An antibody Fv against barrier-to-autointegration factor-like protein

A helical arginine lay at the heart of the site on the barrier-to-autointegration factor-like protein of Myripristis murdjan. Both chains of the starting antibody Fv converged on it, packing leucine and valine against it and hydrogen bonding to it through backbone. The structures and binding outcomes described here were all computational predictions, not measurements.

Target sequence: MNSSNKHQNFVSKPMEDKAVTDMPGIRGALGKRLQKQGFDKAYMLLGKFVAHKKNTEKFAKWLRETFGASAQQADICTRSLQEWCEIFLSTPTSCLDTTTSRPDTPTSCLDTPTSW

Starting Fv: VH: QVQLPESGPRLVKPSETLSLTCSVSGESITSGNYRWTWIRQHPGKGLEWIGNILFTGSTKYSPSLKTRLTISIDTSKNQFYLRLNSATAADTAVYYCARLNRSLDDDEGVSAVMDVWGQGTTVTVSS VL: DIVMTQSPLSLPVTPGEPASISCRSSQSSEDSSILSIYDWYLQKPGQSPQLLIYLASKRASGVPDRFSGSGSGTYFTLKISRVEAEDVGVYYCMQHTLGSSTFGQGTKVEIK

Computed backbone of the complex, before any changes:
Amino acid sequence: MNSSNKHQNFVSKPMEDKAVTDMPGIRGALGKRLQKQGFDKAYMLLGKFVAHKKNTEKFAKWLRETFGASAQQADICTRSLQEWCEIFLSTPTSCLDTTTSRPDTPTSCLDTPTSW
Amino acid sequence: QVQLPESGPRLVKPSETLSLTCSVSGESITSGNYRWTWIRQHPGKGLEWIGNILFTGSTKYSPSLKTRLTISIDTSKNQFYLRLNSATAADTAVYYCARLNRSLDDDEGVSAVMDVWGQGTTVTVSS
Amino acid sequence: DIVMTQSPLSLPVTPGEPASISCRSSQSSEDSSILSIYDWYLQKPGQSPQLLIYLASKRASGVPDRFSGSGSGTYFTLKISRVEAEDVGVYYCMQHTLGSSTFGQGTKVEIK
């Protein structure tokens, strides 16, 4: 598996129906555990990430505690989702946060320090 | 080979806006997932990260400069920019642009490196 | 805000002798699920900074074997097994997190 291509392929293209194992950090036993629990598509992890949108630590911790991801796997997967969101879901940062975290309603504008 | 020359006025009066340009040569500013970065170095002091921008316009700013800082990008000119409003003598520094290269590798982990640097431009804020 | 603290800030060395620089992050990583990325940069006199060590321990292209990095959590070390005259300059650790970077204060290495 060419890891450079996996990272670029994931973050540079629309999510569509990509398998969860197409995500950086997701392979082997972790991929199988996710699939057994019904998380066979990358967009399902994106959905969980968005649900934790203001707390990358919580998403990474959830992945470790619920599916036994290693610290490195959780870190890589979380960062790949954040990068994907920066490219496909962000509005320009100038729409961001005059206060801190963020507020947002319908946009997926990423808050500078934290978030989502 | 990729080069990142900085340009702009070398003398700025207090209260005016400090404006710099980084011209990316040797590659398209939209190639890869680089974050295009500004860093400065005050006389006799260490490096200070200012902020960066992704080709989509998404920015990250140093908290200490955020209220005065705008980083922007023009992909058609292959350039990105620094604007720092309300300049003071404390903004006197050598300003660098740099390319932050991020890689997420299942086996080796996460890397994020400033792998290309400009040669720096000195900006003096003085009456 | 993350603060990166280097020690020592000034390091006079004799050529041929070892040197060691430490870097500590104020970020608590004890229960963190997001790992911090640590690099070392060298700024030789009159030059722009250049990457020396990445991923805490991997040498950049062209960096001699006498440079090594190590550490985990919030404490990291750069070692030069035998200092040479060309190694003079200011060494910076850098921490990268989710899109932001922070440099240490720098350690000036000079021949005594």

Antibody residues carry the prefix H: or L: for the heavy or light chain, and target residues carry none. Numbering is sequential along each chain.

That arginine, Arg79, was met by H:Leu104, H:Val110, L:Leu35 and L:Leu98. CDR-L1 lay along Thr56, Glu57 and Ala60. The heavy chain supplied the salt bridges, with arginines facing Glu83 and Glu86 and aspartates facing Lys6 and Arg27. Each mutant was made from, and compared with, the best design so far, called the parent sequence.

The first mutant combined H:Ser58→Tyr and L:Ile34→Val. The CDR-H2 serine had grazed Ser90, while the CDR-L1 isoleucine had packed against Thr56, Glu57 and Thr78, with a backbone hydrogen bond to Glu57. It ranked far worse, and no reliable complex was predicted. Valine may have been too short, or tyrosine too bulky.

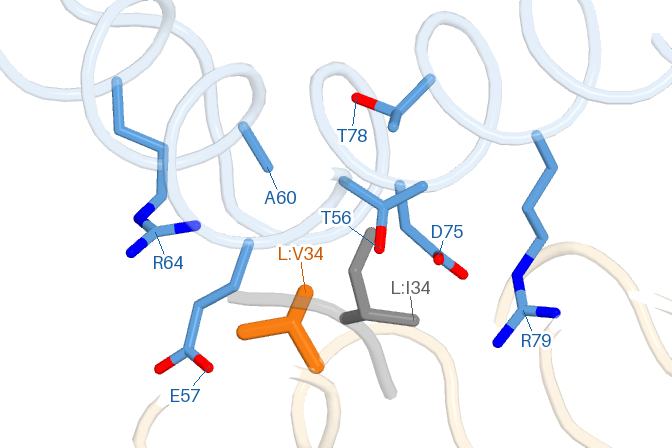
L:Ile34→Val near Thr56, Glu57 and Thr78, with the old side chain gray, the new one orange and target residues blue. In every panel, a dashed line is a polar contact in that particular model; the text counts only contacts that most of the models share.

The second mutant paired L:Ile34→Leu, at that same patch, with H:Leu104→Tyr in CDR-H3. The heavy-chain leucine had rested on His7, Arg79 and Ser80, its backbone hydrogen bonded to His7. This pair also ranked far worse. With no dependable placement on the target, the effects of altered branching and an added ring could not be separated.

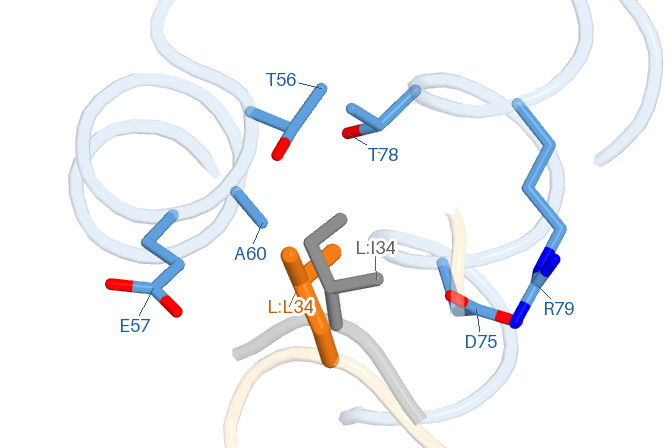
L:Ile34→Leu beside Thr56, Glu57 and Thr78.

H:Gly32→Val and L:Ile34→Met came next. The CDR-H1 glycine had made no lasting contact, unlike the isoleucine on Thr56, Glu57 and Thr78. The mutant ranked better and became the parent sequence. Valine packed against Val11, Ser12 and Ile87, while methionine kept the isoleucine's packing partners and added Asp75. H:Ser58 gained a hydrogen bond to Glu86 and H:Leu104 reached Ile76, although the backbone bonds from L:34 to Glu57 and H:104 to His7 disappeared. Broader nonpolar packing probably outweighed these losses, but neither replacement could be credited alone.

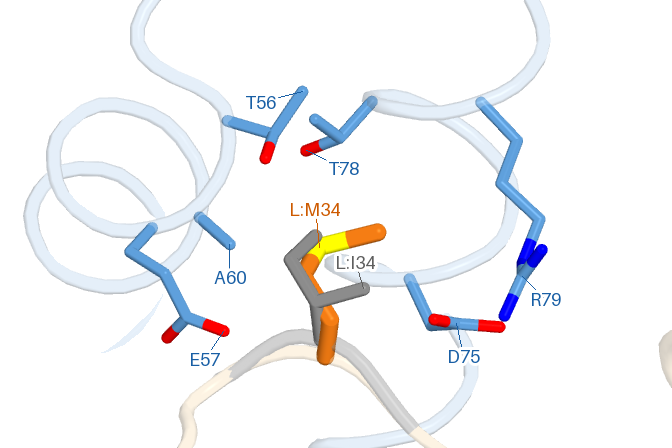
L:Ile34→Met among Thr56, Glu57, Asp75 and Thr78.

The fourth mutant carried H:Asp106→Glu, H:Asp107→Leu, L:Leu35→Tyr and L:Leu98→Arg. The CDR-H3 aspartates had formed salt bridges with Lys6 and Arg27, respectively. L:Leu35 had touched Ala71 and Asp75, with backbone bonds to Asp75 and Arg79, and L:Leu98 in CDR-L3 had lain against Thr56, Arg79 and Gln82. It ranked far worse and gave no trustworthy binding arrangement. Removing an acidic partner of Arg27 and placing a positive charge near Arg79 were both plausible causes.

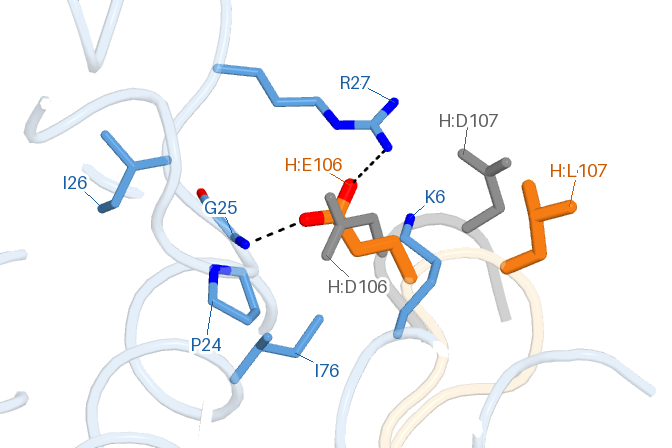
H:Asp106→Glu and H:Asp107→Leu with Lys6, Gly25 and Arg27.

In the fifth mutant, H:Thr56→Gln accompanied H:Asp106→His. The CDR-H2 threonine had bonded to the Glu86 backbone and touched Ile87. The aspartate, besides pairing with Lys6, had hydrogen bonded to the Gly25 backbone and, through its own backbone, to Gln72. The result ranked far worse. Glutamine retained only the Ile87 contact, and histidine lay against Gly25 and Arg27, hydrogen bonding to the latter. This apparently did not make up for the polar interactions given up.

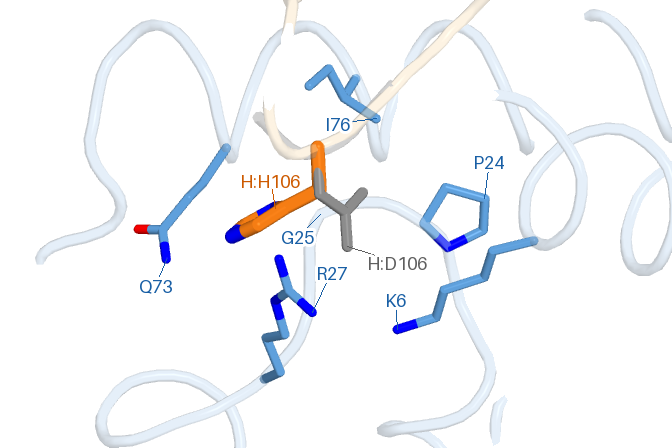
H:Asp106→His near Lys6, Gly25 and Arg27.

H:Leu104→Met, H:Asp107→Thr and L:Met34→Pro were then tried together. The leucine had contacted His7, Ile76 and Arg79, the aspartate Arg27, and the methionine Thr56, Glu57, Asp75 and Thr78. Against the parent sequence, the mutant ranked far worse. H:Met104 kept the leucine's partners, but threonine lost the salt bridge and proline only skimmed the surface. L:Ser32 and L:Ser33 also lost their hydrogen bonds to Glu57, suggesting that proline's constrained backbone had disturbed CDR-L1.

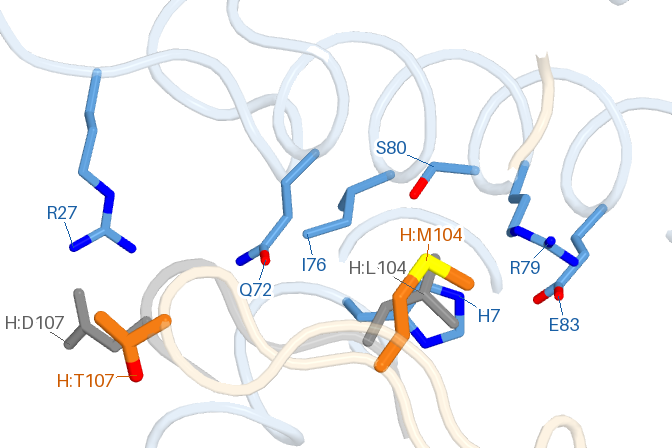
H:Leu104→Met and H:Asp107→Thr with His7, Arg27, Ile76 and Arg79.

The seventh mutant contained H:Asn33→Gly, H:Ser58→Thr, H:Ser103→Gly and H:Glu108→Gln. H:Ser58 had packed against Glu86 and hydrogen bonded to it, whereas H:Asn33 had merely brushed His7 and Gln8, H:Ser103 had brushed Ser4, and H:Glu108 had brushed Gln72. It ranked far worse, with no convincing complex. The glycines may have loosened CDR-H1 and CDR-H3, or threonine's methyl group may have hindered the approach to Glu86.

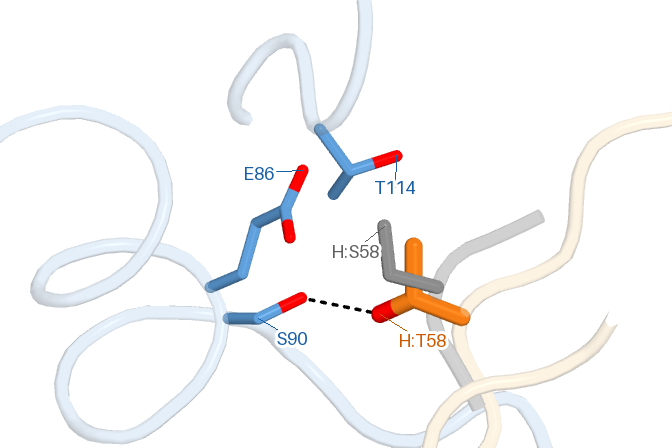
H:Ser58→Thr beside Glu86 and Ser90.

H:Arg35→Tyr and H:Phe55→Trp followed. The CDR-H1 arginine had formed a salt bridge with Glu86, and the CDR-H2 phenylalanine had leaned on Ile87. This mutant ranked far worse and could not be placed reliably. Tyrosine could not supply the positive charge, and tryptophan may have needed more room than was available.

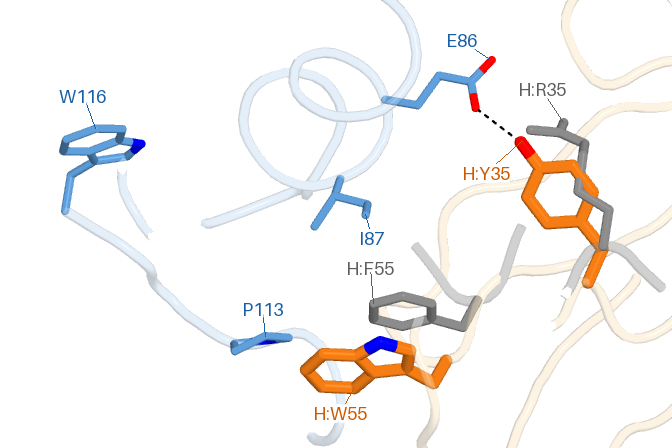
H:Arg35→Tyr and H:Phe55→Trp near Glu86 and Ile87.

The ninth mutant joined H:Ser58→Arg, at the hydrogen bond to Glu86, with H:Leu104→Phe, at the contact with His7, Ile76 and Arg79. It too ranked far worse, leaving no credible interface to inspect. Although arginine could in principle pair with Glu86, every mutant enlarging H:Ser58 had fared badly. Space there may have been limited, though other replacements were always present.

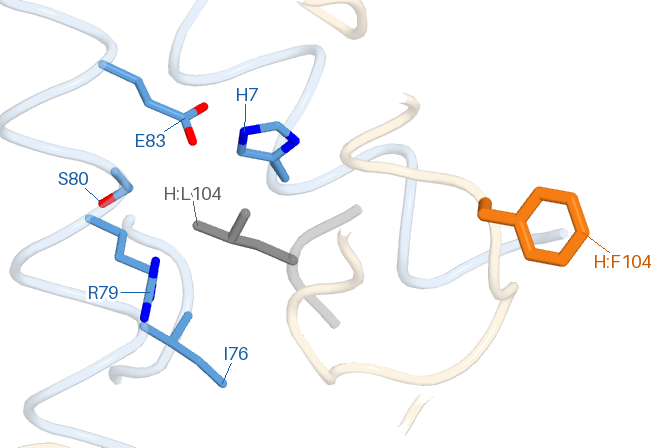
H:Leu104→Phe laid onto the parent's pose, with His7, Ile76, Arg79 and Glu83.

The tenth mutant comprised H:Val32→Arg, H:Ser111→Thr and L:Met34→Phe. The valine had covered Val11, Ser12 and Ile87, the CDR-H3 serine had no steady partner, and the methionine had spanned Thr56, Glu57, Asp75 and Thr78. It ranked worse. Arginine kept the valine's partners and bonded to the Val11 backbone, threonine stayed clear of the target, and phenylalanine added Ala60. L:Ser33 gained hydrogen bonds to Glu57 and Arg64 but stopped packing against Ala60 and Lys61, and H:Leu104 left Ile76. The larger side chains may have gained contacts at the expense of packing elsewhere.

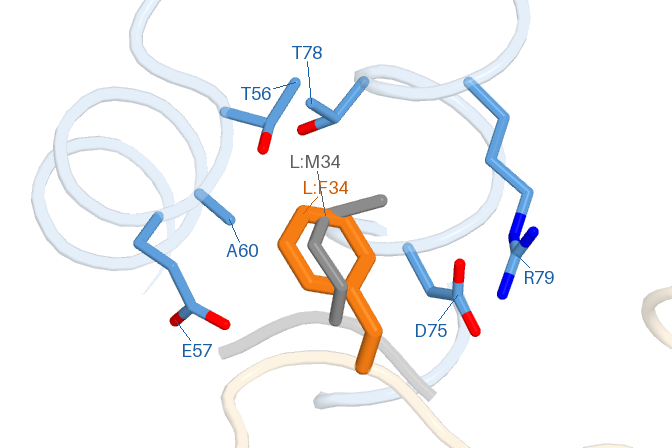
L:Met34→Phe among Thr56, Glu57, Ala60, Asp75 and Thr78.

H:Asp106→Tyr and H:Gly109→Gln both lay in CDR-H3, where the aspartate had engaged Lys6, Gly25 and Gln72 and the glycine had lightly touched Gln72 and Ile76. Together they ranked worse. The antibody shifted on the target, leaving tyrosine in faint contact with Ser3 and glutamine with Gln72. Loss of the aspartate's anchoring, or the added bulk, probably caused the movement.

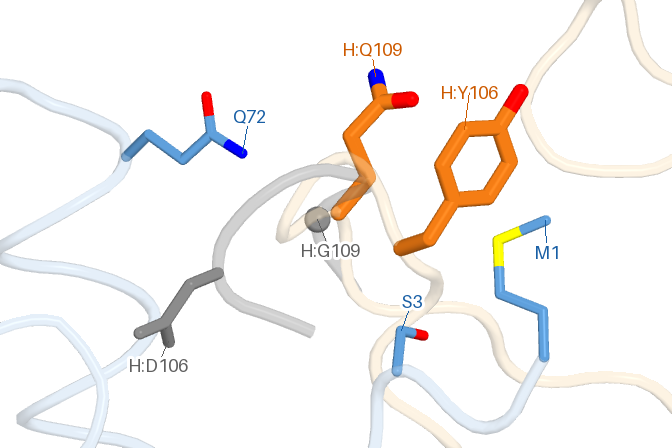
H:Asp106→Tyr and H:Gly109→Gln near Ser3 and Gln72, with the parent laid onto the mutant's pose.

The twelfth mutant carried H:Thr56→Ser, H:Leu104→Tyr, H:Val113→Tyr and L:Ser33→Tyr. The threonine had contacted Glu86 and Ile87, the leucine His7, Ile76 and Arg79, and the serine Glu57, Ala60 and Lys61. The CDR-H3 valine had no regular target contact. This combination ranked better and was carried forward as the parent sequence.

L:Tyr33 kept the serine's contacts, added packing and a backbone bond with Arg64, and hydrogen bonded to Glu65. H:Tyr104 kept the leucine's partners and added packing and a hydrogen bond with Glu83. H:Ser56 retained the bond to the Glu86 backbone, H:Tyr113 stayed off the target, and H:Asp106 lost its salt bridge to Lys6. Tyrosine plausibly suited these helices because its ring can lie along lysine and arginine while its hydroxyl reaches a glutamate. No replacement was isolated, however, and the second mutant had fared badly with the same H:Tyr104, so its sequence context evidently mattered.

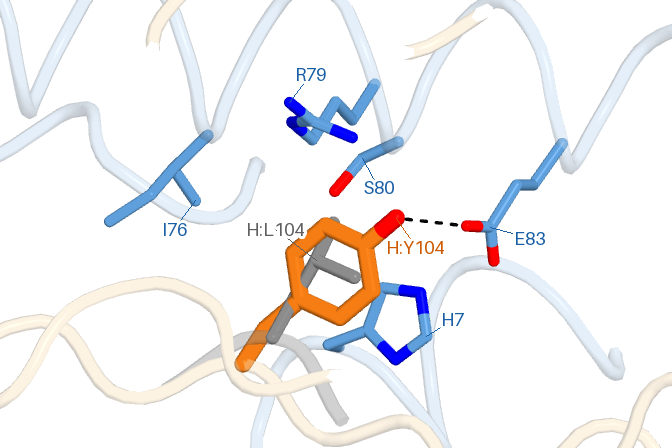
H:Leu104→Tyr with His7, Ile76, Arg79 and Glu83.

Next came H:Ser31→Pro, H:Arg102→Glu and L:Gly99→Ser. Only the CDR-H3 arginine had made a steady contact, a salt bridge with Glu83. The mutant ranked better and became the parent sequence. Glutamate now sat near the like-charged Glu83, H:Tyr104 lost its hydrogen bond to that residue, and neither proline nor serine engaged the target. H:Leu54 gained packing against Ile87, but the contacts did not readily explain the improvement.

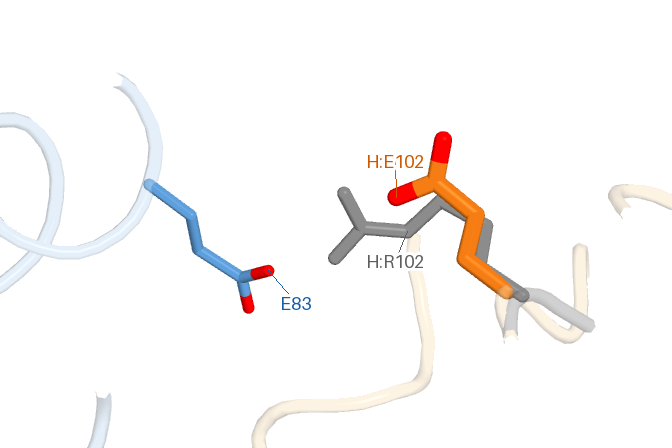
H:Arg102→Glu beside Glu83.

The fourteenth mutant introduced H:Val32→Gln and L:Met34→Gln. The valine had been resting on Gln8, Val11 and Ile87, and the methionine on Thr56, Glu57, Asp75 and Thr78. It ranked far worse, and no well-defined complex emerged. Burying a polar amide in place of a nonpolar side chain was probably costly at one or both positions.

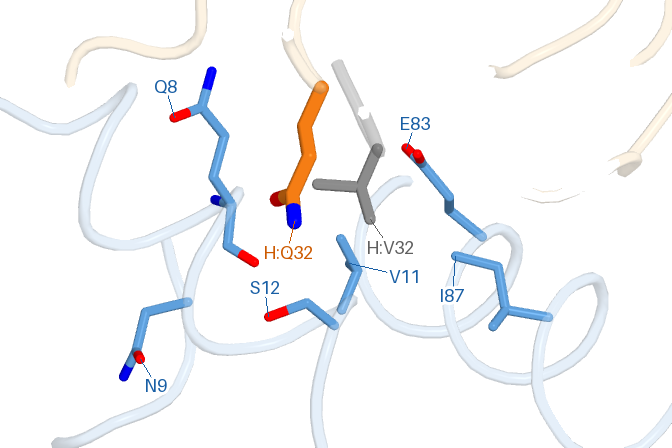
H:Val32→Gln near Gln8, Val11, Ser12 and Ile87.

H:Leu54→Ile, H:Phe55→Leu and H:Ser103→Thr made up the fifteenth mutant. Both CDR-H2 residues had packed against Ile87, and the serine had grazed Asn2 and Ser4. The mutant ranked far worse. Isoleucine still met Ile87, now joined by H:Ser56, and threonine brushed Ser4, but H:Leu55 had no steady contact. H:Val32 also lost Val11, and H:Asp106 its backbone bond to Gln72. The phenylalanine ring may have provided reach that leucine lacked.

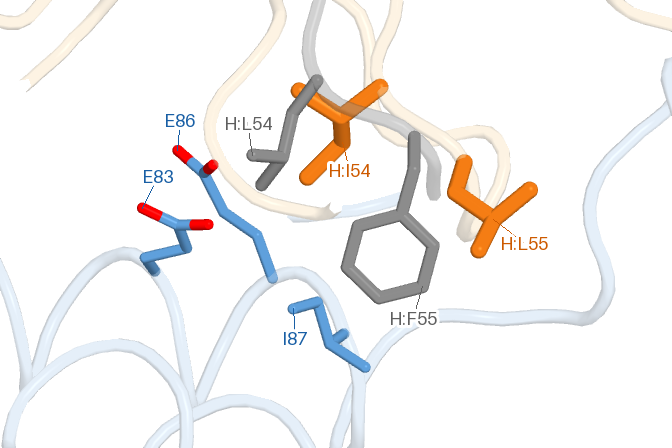
H:Leu54→Ile and H:Phe55→Leu with Glu83, Glu86 and Ile87.

The sixteenth mutant combined H:Leu54→Asn, H:Tyr104→Thr and L:Leu98→Phe. H:Leu54 had touched Ile87, the tyrosine had lain on His7, Arg79 and Ser80, and L:Leu98 on Thr56, Arg79 and Gln82. It ranked far worse than the parent sequence. Phenylalanine kept the same partners, but asparagine only skimmed Glu86, and H:Ser56 lost its bond to the Glu86 backbone. Threonine touched His7 and Ile76 and bonded backbone to backbone with Ser4, but no longer packed against Arg79. Reduced coverage of Ile87 and Arg79 was a likely cause.

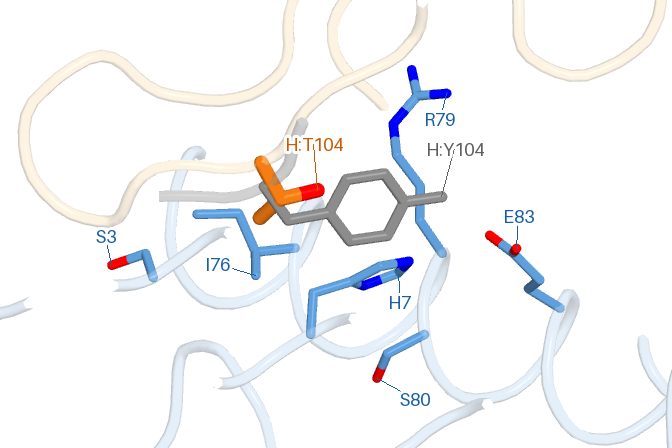
H:Tyr104→Thr among His7, Ile76, Arg79 and Ser80.

The thirteenth mutant was the best overall, ranking far better than the starting Fv, with a confidently predicted interface. Its replacements gave H:Pro31, H:Val32, H:Ser56, H:Glu102, H:Tyr104, H:Tyr113, L:Tyr33, L:Met34 and L:Ser99.

Final Fv: VH: QVQLPESGPRLVKPSETLSLTCSVSGESITPVNYRWTWIRQHPGKGLEWIGNILFSGSTKYSPSLKTRLTISIDTSKNQFYLRLNSATAADTAVYYCARLNESYDDDEGVSAYMDVWGQGTTVTVSS VL: DIVMTQSPLSLPVTPGEPASISCRSSQSSEDSYMLSIYDWYLQKPGQSPQLLIYLASKRASGVPDRFSGSGSGTYFTLKISRVEAEDVGVYYCMQHTLSSSTFGQGTKVEIK

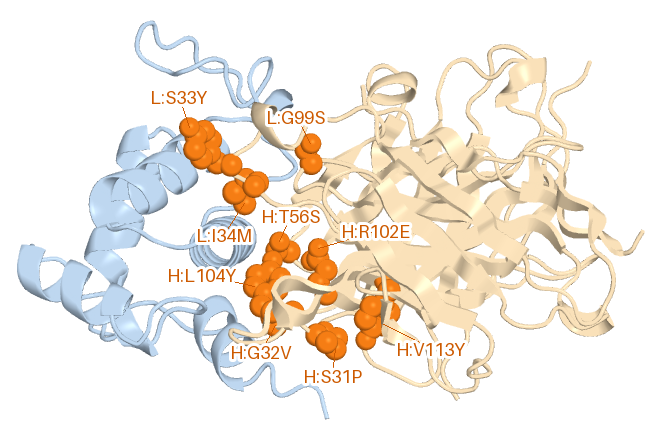
The final complex, with the target pale blue, the antibody pale orange and side chains that differ from the start as orange spheres.

The predictions favored a binder that surrounded Arg79 with uncharged side chains (H:Tyr104, H:Val110 and L:Leu98) and bonded to it through the L:Leu35 backbone. They favored nonpolar cover for Ile87 from H:Val32, H:Leu54 and an aromatic H:Phe55, a flexible methionine at L:34 between Thr56 and Thr78, and tyrosine at L:33 along Lys61 and Arg64. The preferred polar anchors were H:Arg35 and small hydroxyl side chains at H:56 and H:58 for Glu86, aspartates at H:106 and H:107 for the Gly25–Arg27 loop, and CDR-L1 hydrogen bonds for Glu57. A salt bridge to Glu83 was dispensable. Because replacements always came in groups, the warnings were tentative, but the predictions argued against polar residues at H:32 or H:54, proline or glutamine at L:34, anything larger than serine at H:58, a positive charge beside Arg79, and removal of the charges facing Arg27 and Glu86.